# Nanobody variants against a Devosia HicA family toxin

Target, a type II toxin-antitoxin system HicA family toxin from Devosia: MLSDSREIVRRLEADGFALVSTRGSHHKYRHSGTGRVVILPHPRRDIPIGTVRSIYRQAGWSTDDSH

Starting nanobody (VHH), numbered sequentially along the chain: QVQLQESGGGLVQAGGSLRLSCAASGGISDDYVMGWFRQAPGKEREFVAASLEALDVTYYADSVRGRFTISRDNAKNTVYLEMNSLKPEDTAVYYCAAVDNMLADPEEPGEYKFWGQGTQVTVSS

Folding the sequences together gives this model.
Amino acid sequence: MLSDSREIVRRLEADGFALVSTRGSHHKYRHSGTGRVVILPHPRRDIPIGTVRSIYRQAGWSTDDSH
Amino acid sequence: QVQLQESGGGLVQAGGSLRLSCAASGGISDDYVMGWFRQAPGKEREFVAASLEALDVTYYADSVRGRFTISRDNAKNTVYLEMNSLKPEDTAVYYCAAVDNMLADPEEPGEYKFWGQGTQVTVSS
Repeated sequence: MLSDSREIVRRLEADGFALVSTRGSHHKYRHSGTGRVVILPHPRRDIPIGTVRSIYRQAGWSTDDSH
Repeated sequence: QVQLQESGGGLVQAGGSLRLSCAASGGISDDYVMGWFRQAPGKEREFVAASLEALDVTYYADSVRGRFTISRDNAKNTVYLEMNSLKPEDTAVYYCAAVDNMLADPEEPGEYKFWGQGTQVTVSS
């Protein structure tokens, strides 16, 4: 799983999410087609794994536990 | 600290409406994630709805989308759940929950720090 916010943002944008608002370092992305909302800290390297799993779930991405 | 108390539960016929309230003593700010969960007998606690006012976002479980509306009145430190078009499967104890972390997964009960005692909603056919 991606743990750097810049990589996560690029993937969100590639999936059709766009930045719609911010509060401090908390960024809100929305997918116009699905209405999914993702909130992530940005910029941030090394996002904790629990937060990464939550971001993936909100984005509709598979949480790959490939060991 | 923050204490939550739900009210507004009761018995209602299918197709009816109820509004639940969750009063927060100790105050809440707009960067709290406020959620509603429910638990029917013999089932696991399940997510219903959540709100994060600081980023103007609401979340709904698919089973309640279009029927339930979450809202907040920060002046009264109160969160509401308006429930319309109620069905027998909505019968459960409803819990209010809160956490001061905007990154919390709103659907995960383990993310929430403060919980109310619950209010019973019973929908008869």

The site spanned strands and a helix of the target. On the strands, binder D30 formed a salt bridge with target R23, while CDR2 residues L55 and D56 made backbone hydrogen bonds to target K28. CDR3 reached the helix, where binder D105 and E108 paired with target R57.

All structures and effects here were computed, not measured by experiment. Mutations are in the binder, and each variant was compared with its parent, the best design up to that point.

## 1. A104->Y and D105->L

Were the binder to take on A104->Y and D105->L, the predicted result would be weaker binding. Binder A104 had only grazed target S54 and Q58, while D105 lay against target S54 and paired with R57. Leucine cannot keep that salt bridge, a possible cost, but the variant could not be placed reliably on the target.

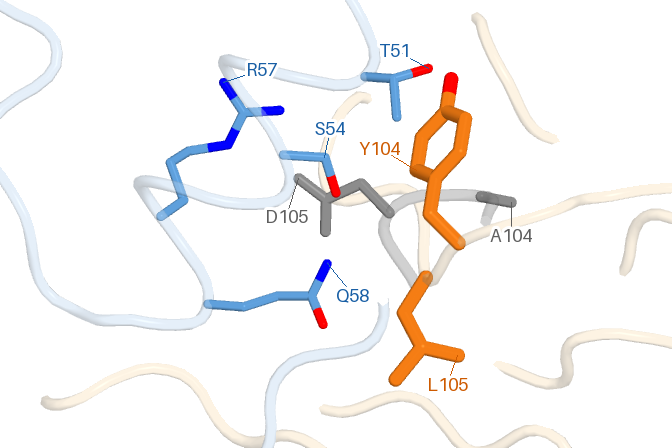
A104->Y and D105->L near target T51, S54, R57 and Q58, with old side chains gray, new ones orange and target residues blue. Each close-up shows one of several predicted models, with close polar atoms joined by dashes; a bond that most other predictions lack is treated as absent in the text.

## 2. L103->K, A104->Y and E108->D

L103->K, A104->Y and E108->D likely disfavored complex formation. Binder L103 had rested on target H26, I39, L40, P41 and T51, a largely nonpolar patch that may have suited lysine poorly. Aspartate also shortened the side chain reaching for target R57. No dependable pose emerged.

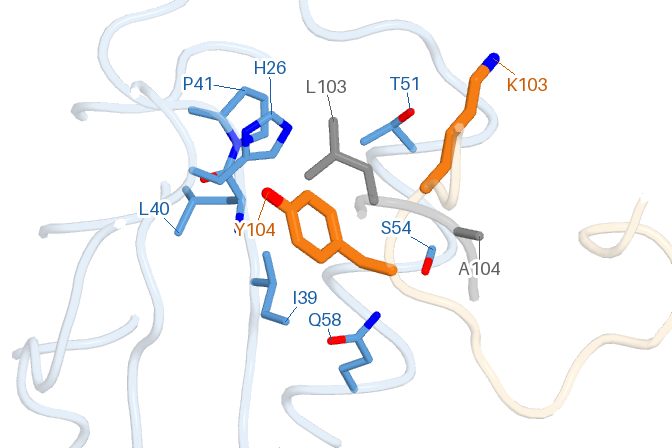
L103->K and A104->Y, overlaid on the parent's pose, near target H26, I39, P41 and S54.

## 3. Y59->W, L103->K and A104->Y

Y59->W, L103->K and A104->Y within the binding region were predicted to disfavor binding. Binder Y59 in CDR2 had only brushed target V37, I39 and Q58. The model was again too uncertain to show new contacts, though losing L103's nonpolar packing remained a plausible cause.

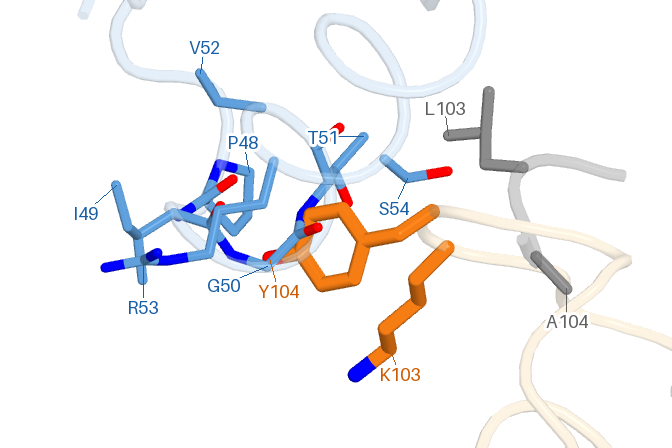
L103->K and A104->Y, overlaid on the parent's pose, near target P48, G50, T51 and S54.

## 4. Y59->W, A104->Y and D105->L

With Y59->W, A104->Y and D105->L, the expected result was a large improvement in binding. The pose shifted, and binder W59 now packed against target I39. Binder Y104 lay on target R44, I47, P48 and T51 and made a backbone hydrogen bond to H26. L105 gave up the aspartate's salt bridge to pack on target I39 and T51.

Elsewhere, binder D31 gained a salt bridge with target R23, and L55 added target S21 and H26. Binder V57 left target K28 and V37, and M102 left target R23.

Only Y59->W separated this variant from variant 1, so tryptophan made the difference in that background. It had not sufficed in variant 3, suggesting that the hydrophobic side chains worked together. This variant became the parent.

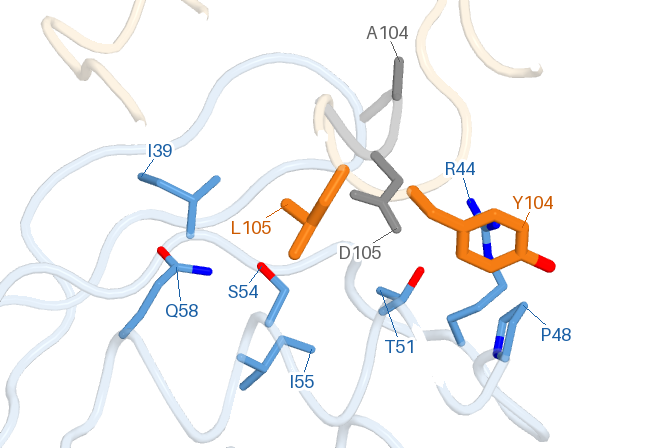
A104->Y and D105->L near target I39, R44, P48 and T51, with the earlier binder overlaid on the variant's pose.

## 5. V57->Y and E107->T

V57->Y and E107->T likely disfavored complex formation strongly. Binder V57 had touched target I39, and E107 had a hydrogen bond to target S54 and a salt bridge with target R57. Tyrosine may have been too bulky, or threonine too short and uncharged; no credible pose was available to tell.

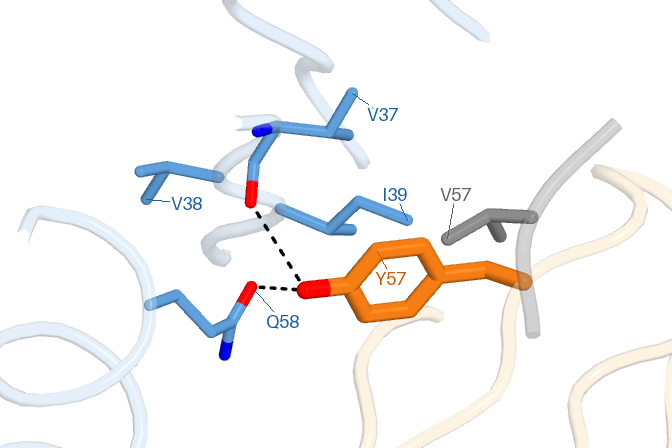
V57->Y near target V37, V38, I39 and Q58.

## 6. L55->I and Y104->F

L55->I and Y104->F at the interface were predicted to weaken binding greatly, and left the pose unresolved. Binder L55 had fitted among target S21, T22, R23, H26 and I39, where isoleucine's earlier branching might fit badly. Phenylalanine kept the ring at 104 but lacked the hydroxyl. At least one of these conservative changes was poorly tolerated.

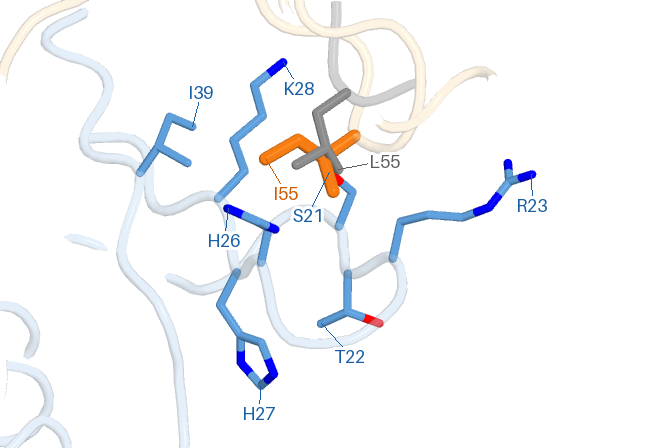
L55->I near target S21, T22, R23, H26, K28 and I39.

## 7. D31->Y, L55->I and D56->P

Were the binder to carry D31->Y, L55->I and D56->P, a large loss of binding would be expected. Tyrosine removed a charge partner for target R23. Proline constrains the backbone and might have disturbed the hydrogen bonds from binder 55 and 56 to target K28. No trustworthy complex was obtained.

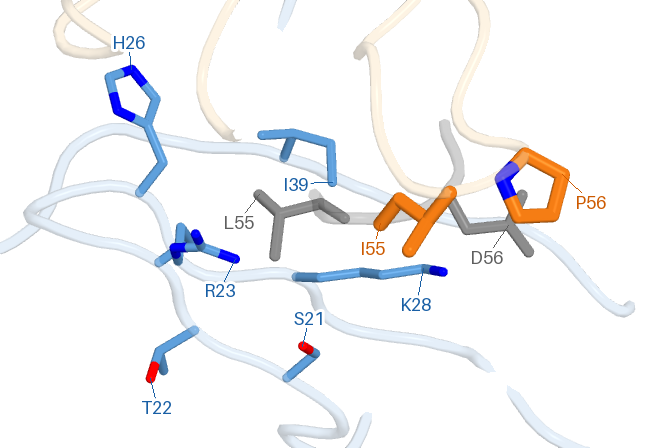
L55->I and D56->P, overlaid on the parent's pose, near target R23, H26, K28 and I39.

## 8. V57->A and L103->K

V57->A and L103->K likely favored complex formation. Binder A57 kept valine's contact with target I39. Binder L103 had made a backbone hydrogen bond to target R44, whereas K103 packed against that arginine, bringing two positive charges close. These contacts did not readily explain the gain, and neither mutation was tested alone.

Lysine had also appeared in variants 2 and 3, but the shifted pose had since moved position 103 off the nonpolar patch, perhaps making a charge acceptable. This variant became the parent.

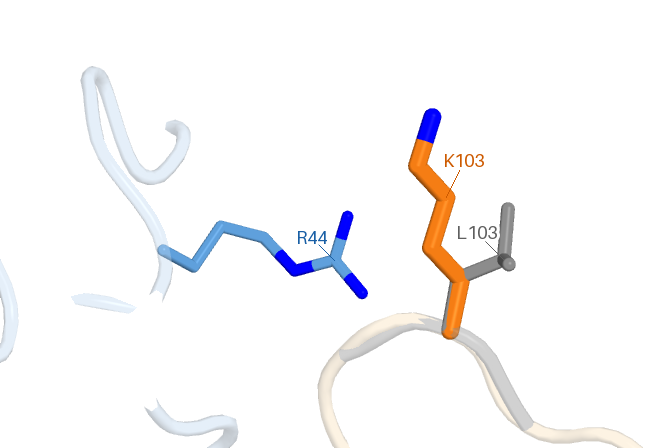
L103->K beside target R44.

## 9. L55->R and E108->D

L55->R and E108->D in the binding region were modelled as strongly unfavorable for binding, with no well-defined pose. Binder E108 now only skimmed target G50, making L55->R the likelier cause: it put a long, positive side chain in a closely packed spot near target R23 and K28.

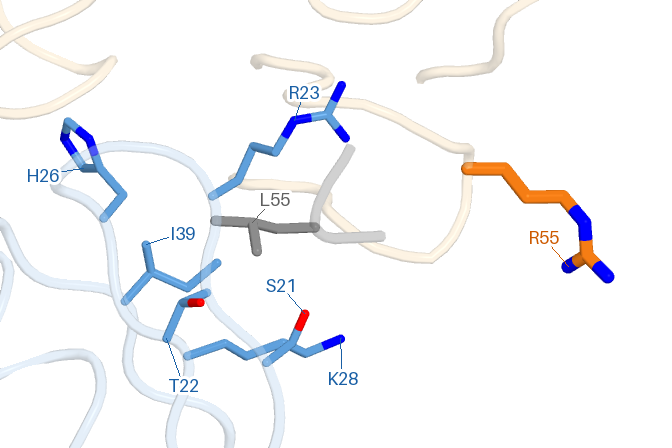
L55->R, overlaid on the parent's pose, near target R23, H26, K28 and I39.

## 10. D31->E, D56->G and M102->L

With D31->E, D56->G and M102->L, the predicted result was a large loss of binding. Binder E31 kept the salt bridge with target R23 and added packing, and L102 rested on target H26 as methionine had. However, binder G56 lost the backbone hydrogen bond to target K28, and K103 stopped packing on target R44. Glycine's flexibility may have loosened CDR2, though its effect was not isolated.

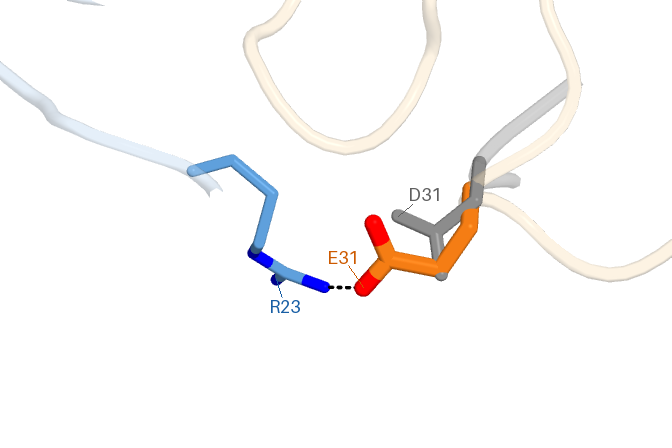
D31->E beside target R23.

## 11. D31->L, L105->F and E108->D

D31->L, L105->F and E108->D likely hindered complex formation severely. Leucine at 31 could not pair with target R23. Binder L105 had nestled against target I39, T51 and I55, where a rigid ring may not have fitted. The variant's placement was too uncertain to check.

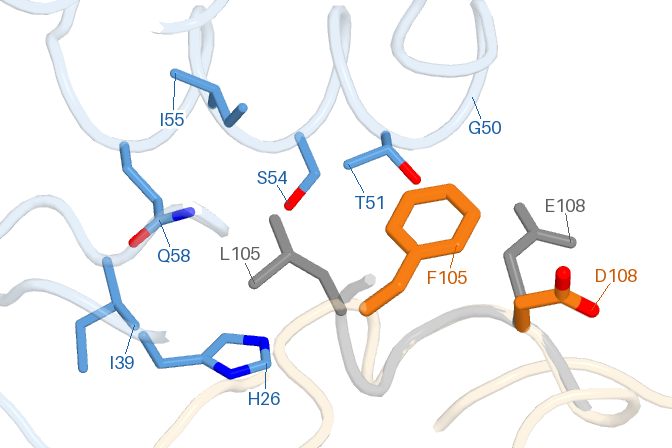
L105->F and E108->D, overlaid on the parent's pose, near target I39, G50, T51 and I55.

## 12. L55->Y, K103->Y and Y104->Q

L55->Y, K103->Y and Y104->Q within the binding loops were predicted to impair binding greatly, and gave no reliable pose. They enlarged the closely surrounded binder L55, replaced the lysine beside target R44 and removed the ring lying on target I47 and P48. Any of these could have contributed.

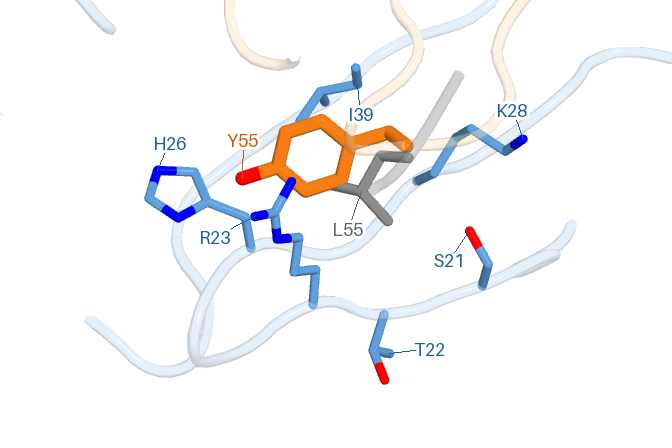
L55->Y near target S21, T22, R23, H26, K28 and I39.

## 13. D56->G and Y104->I

Were the binder to take on D56->G and Y104->I, binding would be expected to fall sharply. Glycine at 56 had accompanied the lost hydrogen bond to target K28 in variant 10. Isoleucine, though hydrophobic, lacked tyrosine's broad face for covering target R44, I47, P48 and T51. The pose remained undetermined.

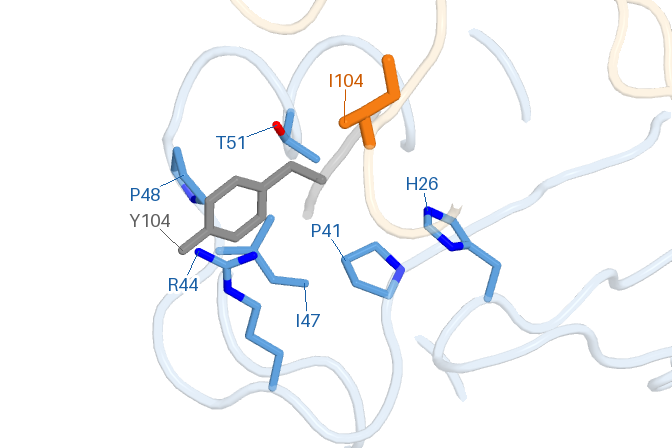
Y104->I near target H26, R44, I47, P48 and T51.

## 14. Y104->Q and E107->N

Y104->Q and E107->N likely disfavored complex formation by a wide margin, and no convincing pose was found. Polar glutamine was probably a poor substitute for a ring against target I47 and P48. The shorter, neutral asparagine may have missed binder E107's hydrogen bond to target S54.

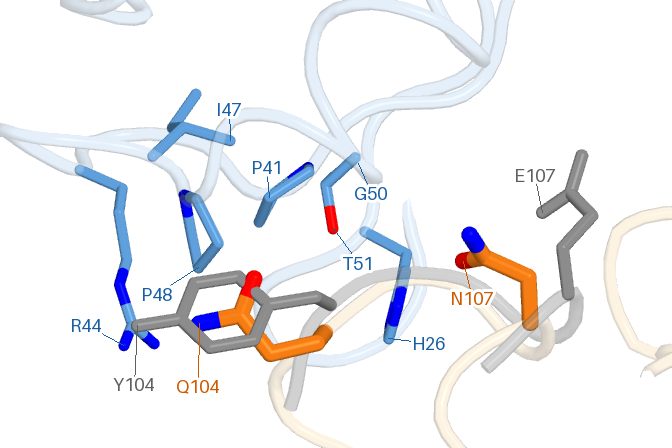
Y104->Q and E107->N near target R44, I47, P48, G50 and T51.

## 15. D56->Y and E107->T

D56->Y and E107->T at the interface were predicted to reduce binding substantially. Binder D56 had bonded to target K28 through the backbone, and E107 to target S54. Both mutations removed negative charge facing a basic target, a possible explanation that the uncertain model could not confirm.

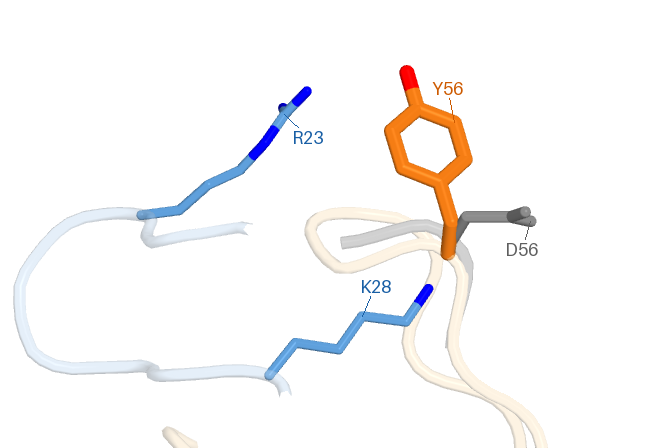
D56->Y near target R23 and K28.

## 16. D56->H and L105->F

With D56->H and L105->F, the computed result was a large loss of binding and no settled pose. Histidine removed the acid near target K28, while phenylalanine, as in variant 11, may have crowded target I39, T51 and I55.

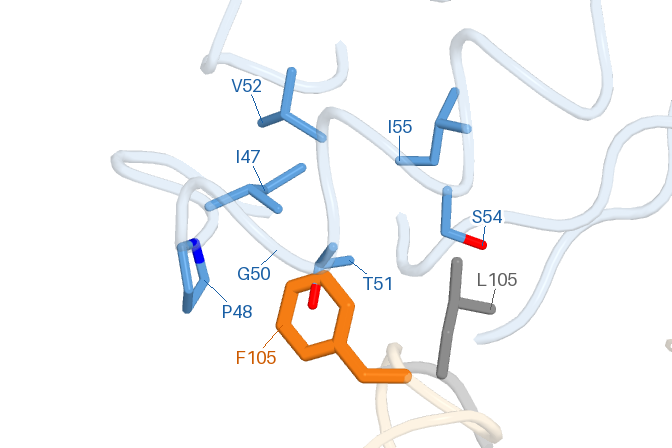
L105->F, overlaid on the parent's pose, near target T51, S54 and I55.

## 17. D31->T and L105->A

D31->T and L105->A likely worked strongly against complex formation. Threonine could not form a salt bridge with target R23, and alanine was probably too small to fill leucine's place against target I39, T51 and I55. The variant could not be positioned with any certainty.

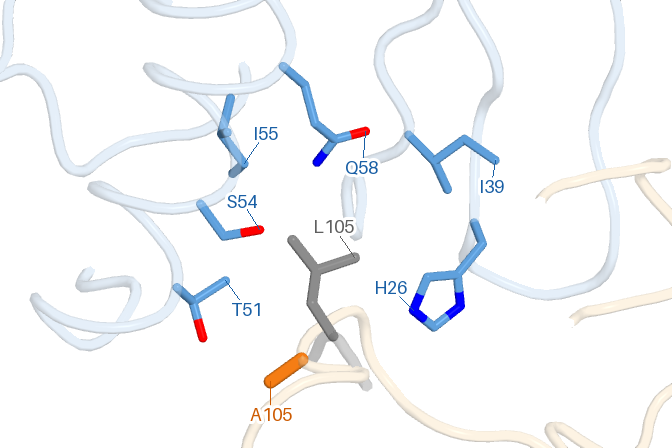
L105->A, overlaid on the parent's pose, near target I39, T51 and I55.

## Final design

Variant 8 was the best overall, with a confidently modelled interface and much better predicted binding than the start. It carried V57->A, Y59->W, L103->K, A104->Y and D105->L.

Final sequence: QVQLQESGGGLVQAGGSLRLSCAASGGISDDYVMGWFRQAPGKEREFVAASLEALDATWYADSVRGRFTISRDNAKNTVYLEMNSLKPEDTAVYYCAAVDNMKYLPEEPGEYKFWGQGTQVTVSS

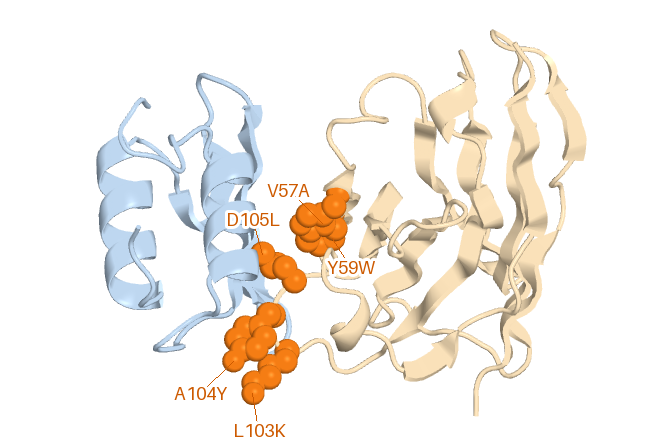
The final complex, with the target pale blue, the binder pale orange and side chains that differ from the start as orange spheres.

## What the predictions favored

The predictions favored a hydrophobic center, with binder L55, A57, W59 and L105 around target I39, and Y104 across target R44, I47, P48 and T51. Acidic residues ringed it: binder D30 and D31 paired with target R23, framework D62 paired with target R57, and E107 hydrogen-bonded to target S54. The backbone at binder 55 and 56 held target K28. K103 suited the shifted pose, for unclear reasons.

Mutations always came in groups, so the cautions apply to combinations. The predictions favored keeping leucine at binder 55 and 105, tyrosine at 104, aspartate at 31 and 56, and glutamate at 107. From variant 4 onward, every variant that replaced one of these, even conservatively, was predicted to bind far more weakly.